# Side-chain variants of a nanobody against an ABM domain-containing protein

The target, an ABM domain-containing protein from Actinomycetota, poses a mixed chemical problem. Its site joins a helix bearing both acidic and basic side chains, a loop with a leucine beside an aspartate, and strands that include aromatic residues. A binder has to cover the nonpolar surfaces without leaving polar groups buried and unpaired.

Target sequence: MAIAVLVDNPAGSQEVYEKVRAQLGLDAPPGGIFHAAGPSPNGGWRVMEVWESEEDARRFREERLMPAFDAAGVPRPPSPPEIWQLHNYMT

Starting nanobody sequence: EVQLVESGGGLVQPGGSLTLSCAASGFTVSGREAAWYRQAPGKKRELVAFISNYDRTSYMDSVKGRFTISRDNAKNSVYLQMNSLRAEDTAVYYCAARLDGRWRPSWGQGTLVTVSS

Backbone model:
């Protein structure tokens, strides 16, 4: 069952996001369906994703994303992502 | 129909230079993420250079100051300028670019760079 991920990072910014993007590169993570990111309406930075499974999202976060934050020299996000099951999605 | 084609590889002596080209067809490279990767025999493919959709560039540590990624929107191409080449730069070099609405990038077929005396 596909799942959604939402991350709001009050300390995030375009600069931080792009530094992390540069560490991650273009290789698509297994199970990744959709990724969108931008300034949060409440300040900071928001990322929304859709994944084939929670396991795929967790594996990416642990194995690639968190190391990419470290390699970029920026603090890891302070809060865990919000995750929920998707009944449907369309792109 | 969507295609990336690398060119410009070859044999070069240590300390030499090469320019790799990546010609895109079926989409435009303007405003898109693009990267160069390389893979040496028996090693994992590694990210060499990245250019963001807002033209921020970054490089792996071992090539900083020697390699430059750029794009030419008029030629719909991405380039990797490689200077001060070393034996450890020997690899097949791959171009990748992200199309709108897709997480998975498009990949080229690769071009071989050999740095040897």
């Amino acid at each position: 069952m596909a799942i959604a991920v939402l991350v709001d990072n009050p300390a995030g910014s375009q600069e931080v996001y792009e530094k992390v993007r540069a560490q991650l590169g273009l290789d698509a993570p297994p199970g990744g369906i959709f990724h969108a990111a931008g300034p949060s309406p409440n300040g900071g930075w928001r990322v929304m994703e859709v994944w084939e499974s929670e396991e795929d999202a967790r594996r990416f976060r642990e194995e690639r994303l968190m190391p990419a934050f470290d390699a970029a020299g920026v603090p890891r996000p302070p809060s865990p992502p919000e995750i929920w099951q998707l009944h449907n999605y369309m792109t | 129909e969507v295609q990336l084609v690398e060119s410009g590889g070859g044999l070069v002596q240590p300390g030499g230079s090469l320019t790799l080209s990546c010609a895109a067809s079926g989409f435009t490279v303007s405003g898109r993420e693009a990267a160069w990767y390389r893979q040496a025999p028996g090693k994992k493919r590694e990210l060499v250079a990245f250019i963001s959709n807002y033209d921020r560039t970054s490089y792996m540590d071992s090539v900083k100051g020697r390699f430059t990624i750029s794009r030419d929107n008029a030629k719909n191409s991405v380039y990797l300028q490689m200077n001060s080449l070393r034996a450890e730069d020997t690899a097949v070099y791959y171009c990748a670019a992200r199309l709108d609405g897709r997480w998975r990038p498009s990949w080229g077929q690769g071009t071989l760079v050999t740095v040897s005396s």

All structures and effects on binding are computed predictions, not measurements. Residues are numbered sequentially along each chain, without an antibody scheme. Each round modifies the template, the best design so far, and is compared with it.

## 1. F50S, R56N, W103Q and R104K

In the binder's CDR2, Phe50 rests on target Arg21 and Ala22, and Arg56 forms a salt bridge with target Glu18. In CDR3, Trp103 lies against a broad target patch including Phe34, His35 and Trp51, while Arg104 meets target Ala28. In silico, the variant's affinity declines relative to the template, which is kept.

Ser50 hydrogen-bonds to the target's Ala22 backbone, Asn56 contacts Glu18 without pairing charges, Gln103 retains only Gly32, and Lys104 grazes Ala28. Lost aromatic packing is a likely cause, though no swap is isolated.

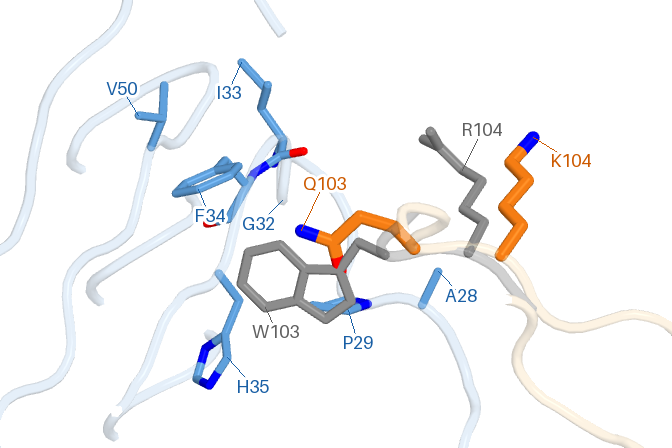
W103Q and R104K beside target Ala28, Pro29 and Gly32 to His35, with old side chains gray, new ones orange and target residues blue. Dashes in these pictures mark polar contacts in a single prediction; some don't hold up in repeat predictions, and the text doesn't count them.

## 2. Y54S

Binder Tyr54, in CDR2, only brushes Gln14 and Glu18 on the target helix. With Y54S applied, predicted binding is enhanced, and the variant becomes the template.

Ser54 hydrogen-bonds to both residues, probably because its short side chain places a hydroxyl where tyrosine cannot. Binder Trp103 also gains contact with target Phe60 and a hydrogen bond to the Phe34 backbone.

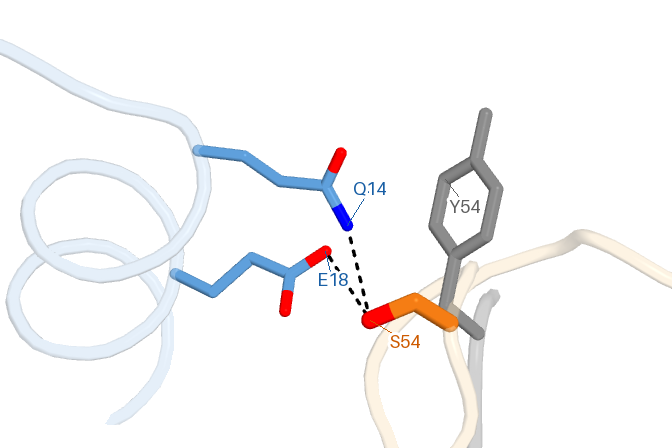
Y54S beside target Gln14 and Glu18.

## 3. R56Q

Binder Arg56 lies against target Glu15 and pairs with Glu18. For R56Q, the computed consequence is that binding holds, and the template is unchanged.

Gln56 hardly reaches target Glu18. The salt bridge therefore seems dispensable, as ion pairs competing with water often are.

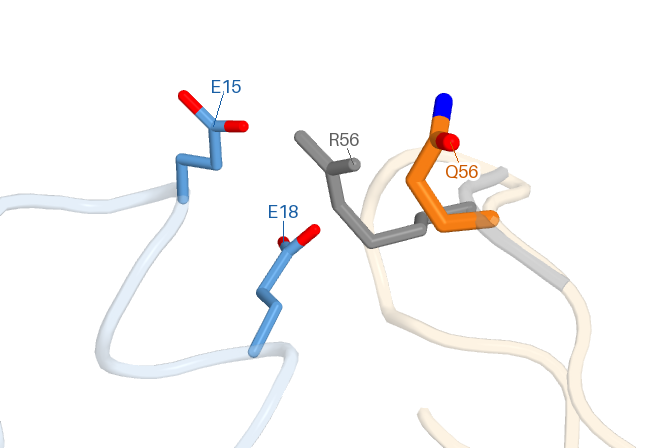
R56Q beside target Glu15 and Glu18.

## 4. S54H, R56K, S58K and G101V

Binder Ser54 and Arg56 both engage target Glu18, Ser58 skims target Ala22, and Gly101 in CDR3 shares a backbone hydrogen bond with target His35. If the binder undergoes these swaps, the complex is expected to form far less readily. The template stays.

His54 presses on target Gln14 and Glu18 without hydrogen bonding, and Lys58 contacts Ala22. Lys56 and Val101 merely graze target Glu18 and Phe34, respectively, and binder Ser52 loses its bond to Glu18. The combined loss of hydrogen bonds may explain the drop.

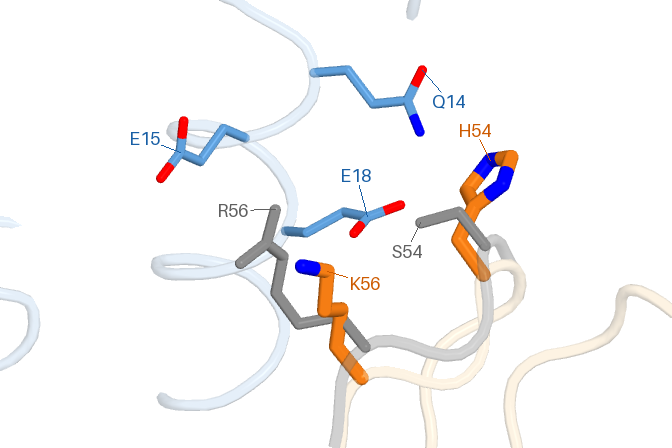
S54H and R56K beside target Gln14, Glu15 and Glu18.

## 5. F50V

Binder Phe50 covers Arg21 and Ala22 of the target helix. Following F50V, modelled binding is reduced, so phenylalanine is retained.

Val50 reaches only Ala22, and hydrogen bonds to target Gln14, Phe34 and His35 disappear elsewhere. Valine is probably too short to replace a flat ring lying along target Arg21.

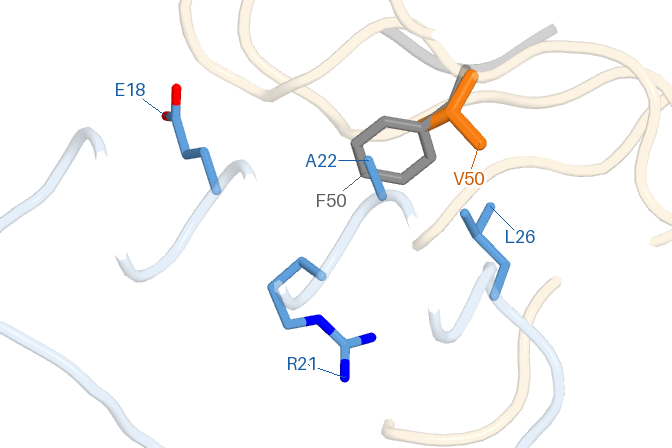
F50V near target Glu18, Arg21, Ala22 and Leu26.

## 6. S54F

The change is S54F, removing the binder hydroxyl that bonds to target Gln14 and Glu18. The predicted effect is a much looser hold, and the template keeps serine.

Phe54 sits against both residues but offers neither a side-chain hydrogen bond. Covering an amide and a carboxylate with a nonpolar ring likely strips away water without compensation.

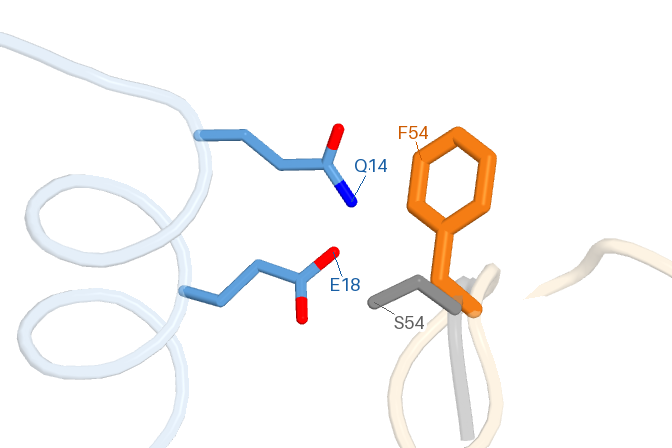
S54F beside target Gln14 and Glu18.

## 7. F50Y and R102N

Binder Phe50 contacts target Arg21 and Ala22, while Arg102 in CDR3 lightly meets target Ile33 and Thr91. In silico, this variant's affinity is on par with that of the template, which stays.

Tyr50 preserves the helix contacts and adds target Leu26, whereas Asn102 finds no lasting partner. Keeping the ring plausibly suffices, although the swaps could offset each other.

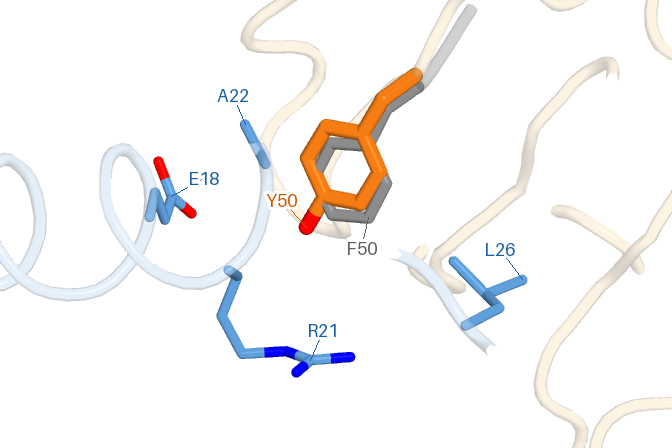
F50Y near target Glu18, Arg21, Ala22 and Leu26.

## 8. F50W

This swap enlarges the binder ring lying over target Arg21 and Ala22. With F50W applied, binding is predicted to be maintained, and the template keeps Phe50.

Trp50 holds both contacts and extends to target Glu18, which loses its salt bridge with binder Arg56. The position appears to accept a larger aromatic without net benefit.

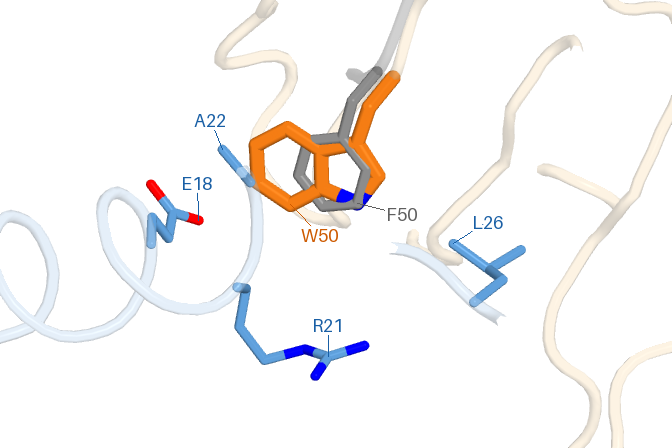
F50W near target Glu18, Arg21, Ala22 and Leu26.

## 9. F50R and S58R

Binder Phe50 rests on target Arg21 and Ala22, and Ser58 just reaches Ala22. For this pair, the computed consequence is that binding worsens sharply. Neither swap is kept.

The variant cannot be placed reliably on the target, so its contacts are unknown. Losing the ring while adding positive charge near target Arg21 is a plausible cause.

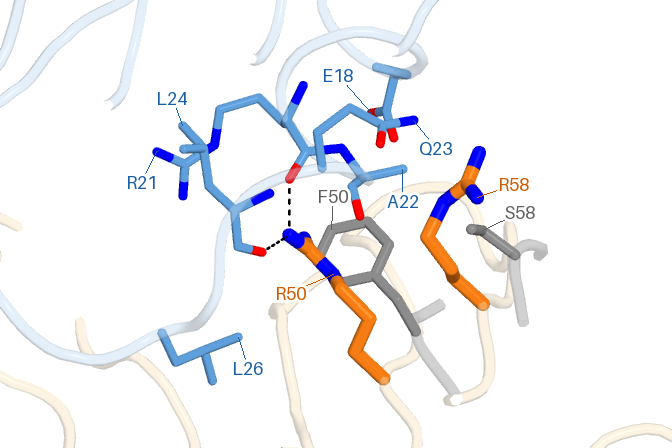
F50R and S58R near target Glu18, Arg21, Ala22 and Gln23.

## 10. P105L

Binder Pro105, in CDR3, sits against Leu26 of the target loop. If the binder undergoes P105L, the complex is expected to form much less readily. The template stands.

Leu105 contacts target Leu26 and Asp27, bonding to the latter through its own backbone. However, binder Glu33 and Ala35 lose contact with Leu26, and binder Tyr37 no longer rests on Asp27. The bulkier residue may push the loop out of its seat.

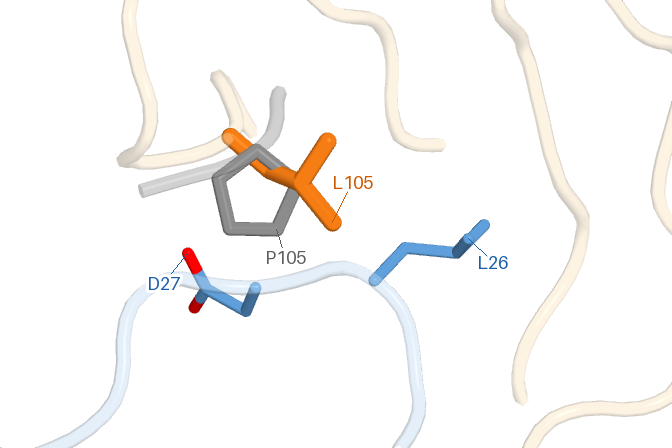
P105L beside target Leu26 and Asp27.

## 11. R102S and P105S

Binder Arg102 brushes target Ile33 and Thr91, and Pro105 contacts target Leu26. Following both swaps, predicted binding is enhanced, and the pair enters the template.

Ser102 only skims target Ile33 and Phe34, while Ser105 hydrogen-bonds to the Leu26 backbone. Binder Ala96 now meets target Leu26, and framework Trp107 meets both Leu26 and Asp27. A better-seated loop is the likely reason, but neither swap is tested alone.

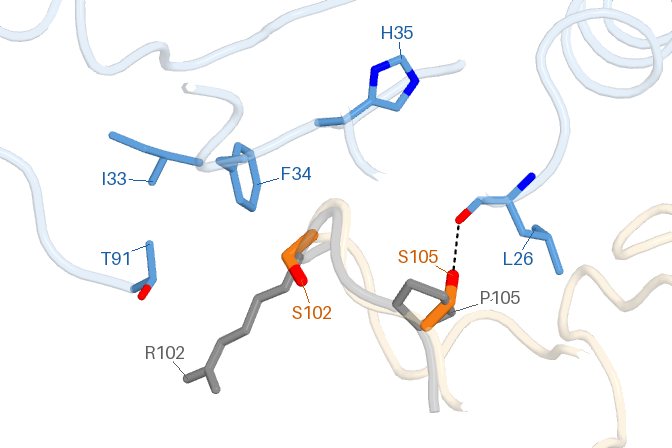
P105S and R102S near target Leu26, Ile33, Phe34 and Thr91.

## 12. S102K

The change is S102K, at a binder position in marginal contact with target Ile33 and Phe34. The modelled effect is a far looser hold, so Ser102 stays.

No dependable binding geometry emerges, leaving the result unexplained. Positive charge alone is an unlikely cause, since earlier templates carry arginine here.

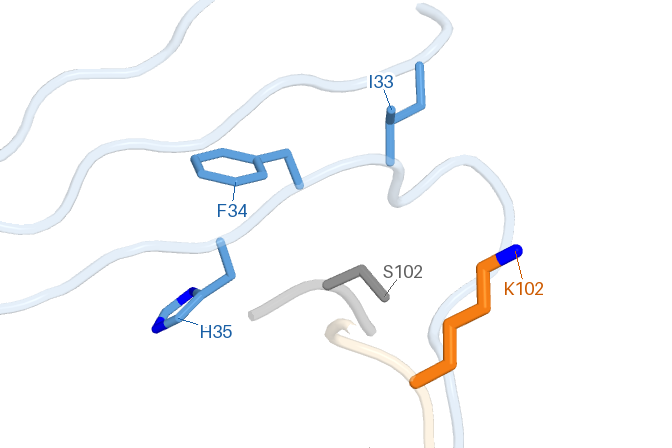
S102K, laid onto the template's pose, near target Ile33, Phe34 and His35.

## 13. N53V, R56L, R98S and S102R

Binder Asn53 grazes target Glu18, Arg56 pairs with it, and Ser102 skims target Ile33 and Phe34. Binder Arg98, in CDR3, contacts target Leu26 and bonds to the Gly25 backbone, close to positively charged Arg21. In silico, affinity improves over the template, and all four swaps are carried forward.

The new residues make only faint contact with the target: Val53 and Leu56 around Glu18, Ser98 at Leu26, and Arg102 at Ile33 and Thr91. Binder Ser54 and Trp103 gain backbone hydrogen bonds to target Glu18 and Ile33, respectively. Relief of repulsion from target Arg21 may contribute, though R98S is not isolated.

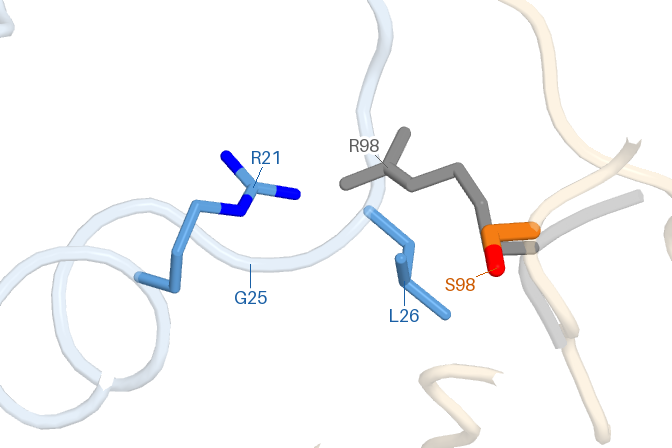
R98S near target Arg21, Gly25 and Leu26.

## 14. V53P, L56S, S98A and S105A

Binder Val53 and Leu56 brush target Glu18, Ser98 brushes target Leu26, and Ser105 bonds to that leucine's backbone. With these swaps applied, predicted binding is reduced, and the template is retained.

Pro53 and Ser56 scarcely reach target Glu18, and both new alanines only graze Leu26. Loss of the Ser105 hydrogen bond, together with binder Ala35's contact with Leu26, is a possible explanation.

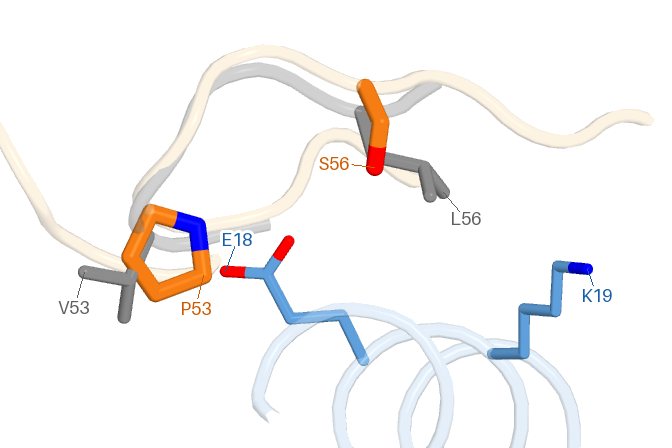
L56S and V53P near target Glu18 and Lys19.

## 15. S54N and R102K

Binder Ser54 bonds to target Glu18 through both side chain and backbone, while Arg102 skims target Ile33 and Thr91. For this pair, the computed consequence is that binding worsens greatly. The template stays.

Asn54 loses both bonds despite being polar, Lys102 grazes target Ile33, and binder Trp103 loses its backbone bond to Ile33. Either swap could be responsible, given rounds 6 and 12.

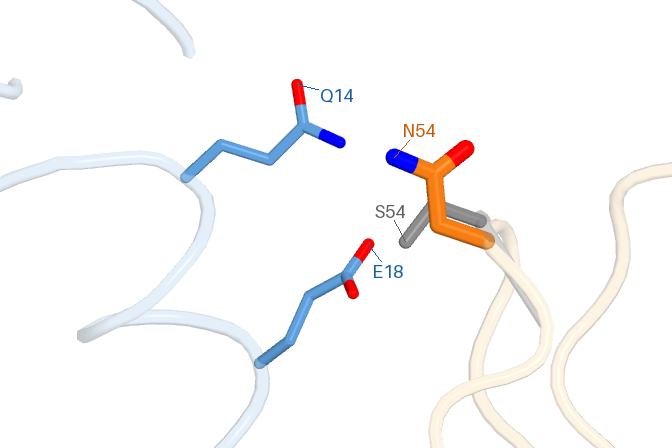
S54N beside target Gln14 and Glu18.

## 16. W103S and S105W

Binder Trp103 spans the target patch that includes Ala28, Phe34, Trp51 and Phe60, and Ser105 bonds to the target's Leu26 backbone. If the binder undergoes both swaps, the complex is expected to form far less readily. Neither is adopted.

Ser103 only brushes target Ala28, Gly32 and Ile33. Trp105 keeps a bond to the Leu26 backbone and lies against Leu26 and Ala28, but binder Trp107 loses target Asp27. The relocated ring apparently cannot make up for the vacated patch and may crowd the loop.

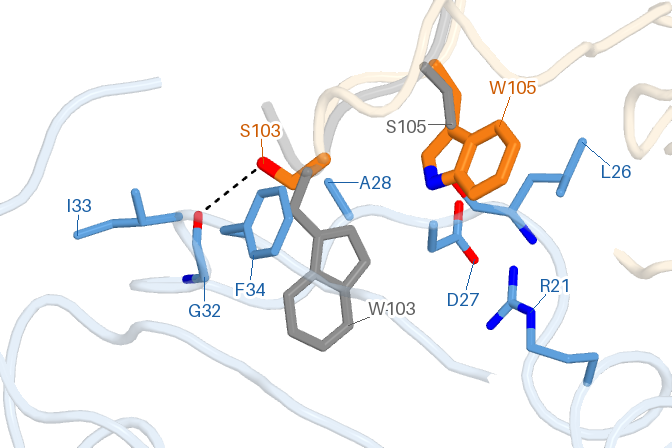
W103S and S105W near target Leu26 to Ala28 and Gly32 to Phe34.

## What the predictions favor

The best design is the round 13 variant, which is predicted to bind far better than the start and has a confidently modelled interface. Its net changes are N53V, Y54S, R56L, R98S and P105S.

Final sequence: EVQLVESGGGLVQPGGSLTLSCAASGFTVSGREAAWYRQAPGKKRELVAFISVSDLTSYMDSVKGRFTISRDNAKNSVYLQMNSLRAEDTAVYYCAASLDGRWRSSWGQGTLVTVSS

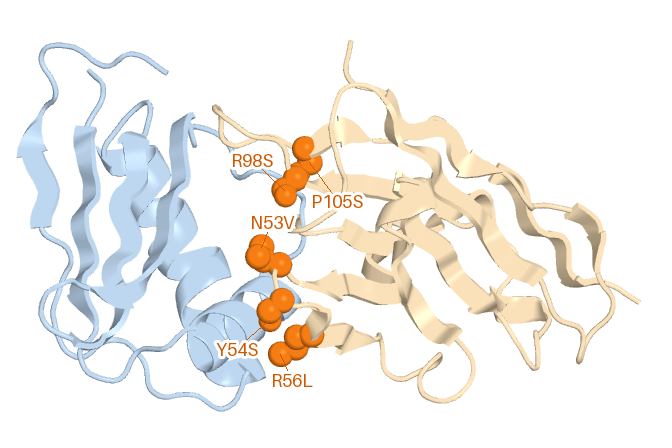
The final complex, with the target pale blue, the binder pale orange and side chains that differ from the start as orange spheres.

The predictions favor tryptophan at binder position 103, spread over the target's strands and adjoining loop, although it is replaced only alongside other swaps. Against the helix, they favor an aromatic ring at binder position 50 and serines at 52 and 54 that hydrogen-bond to target Glu18. Binder Glu33 and Arg45 pair with target Arg21 and Asp27, respectively, whereas a salt bridge from position 56 appears optional. Target Leu26 seems best served by small binder residues, Ala35 and Ala96, with Tyr37 and Ser105 bonding to its backbone.

The predictions disfavor larger residues at binder position 54, loss of the ring at 50, bulk at 105 and lysine at 102. More tentatively, they argue against positive charge close to target Arg21.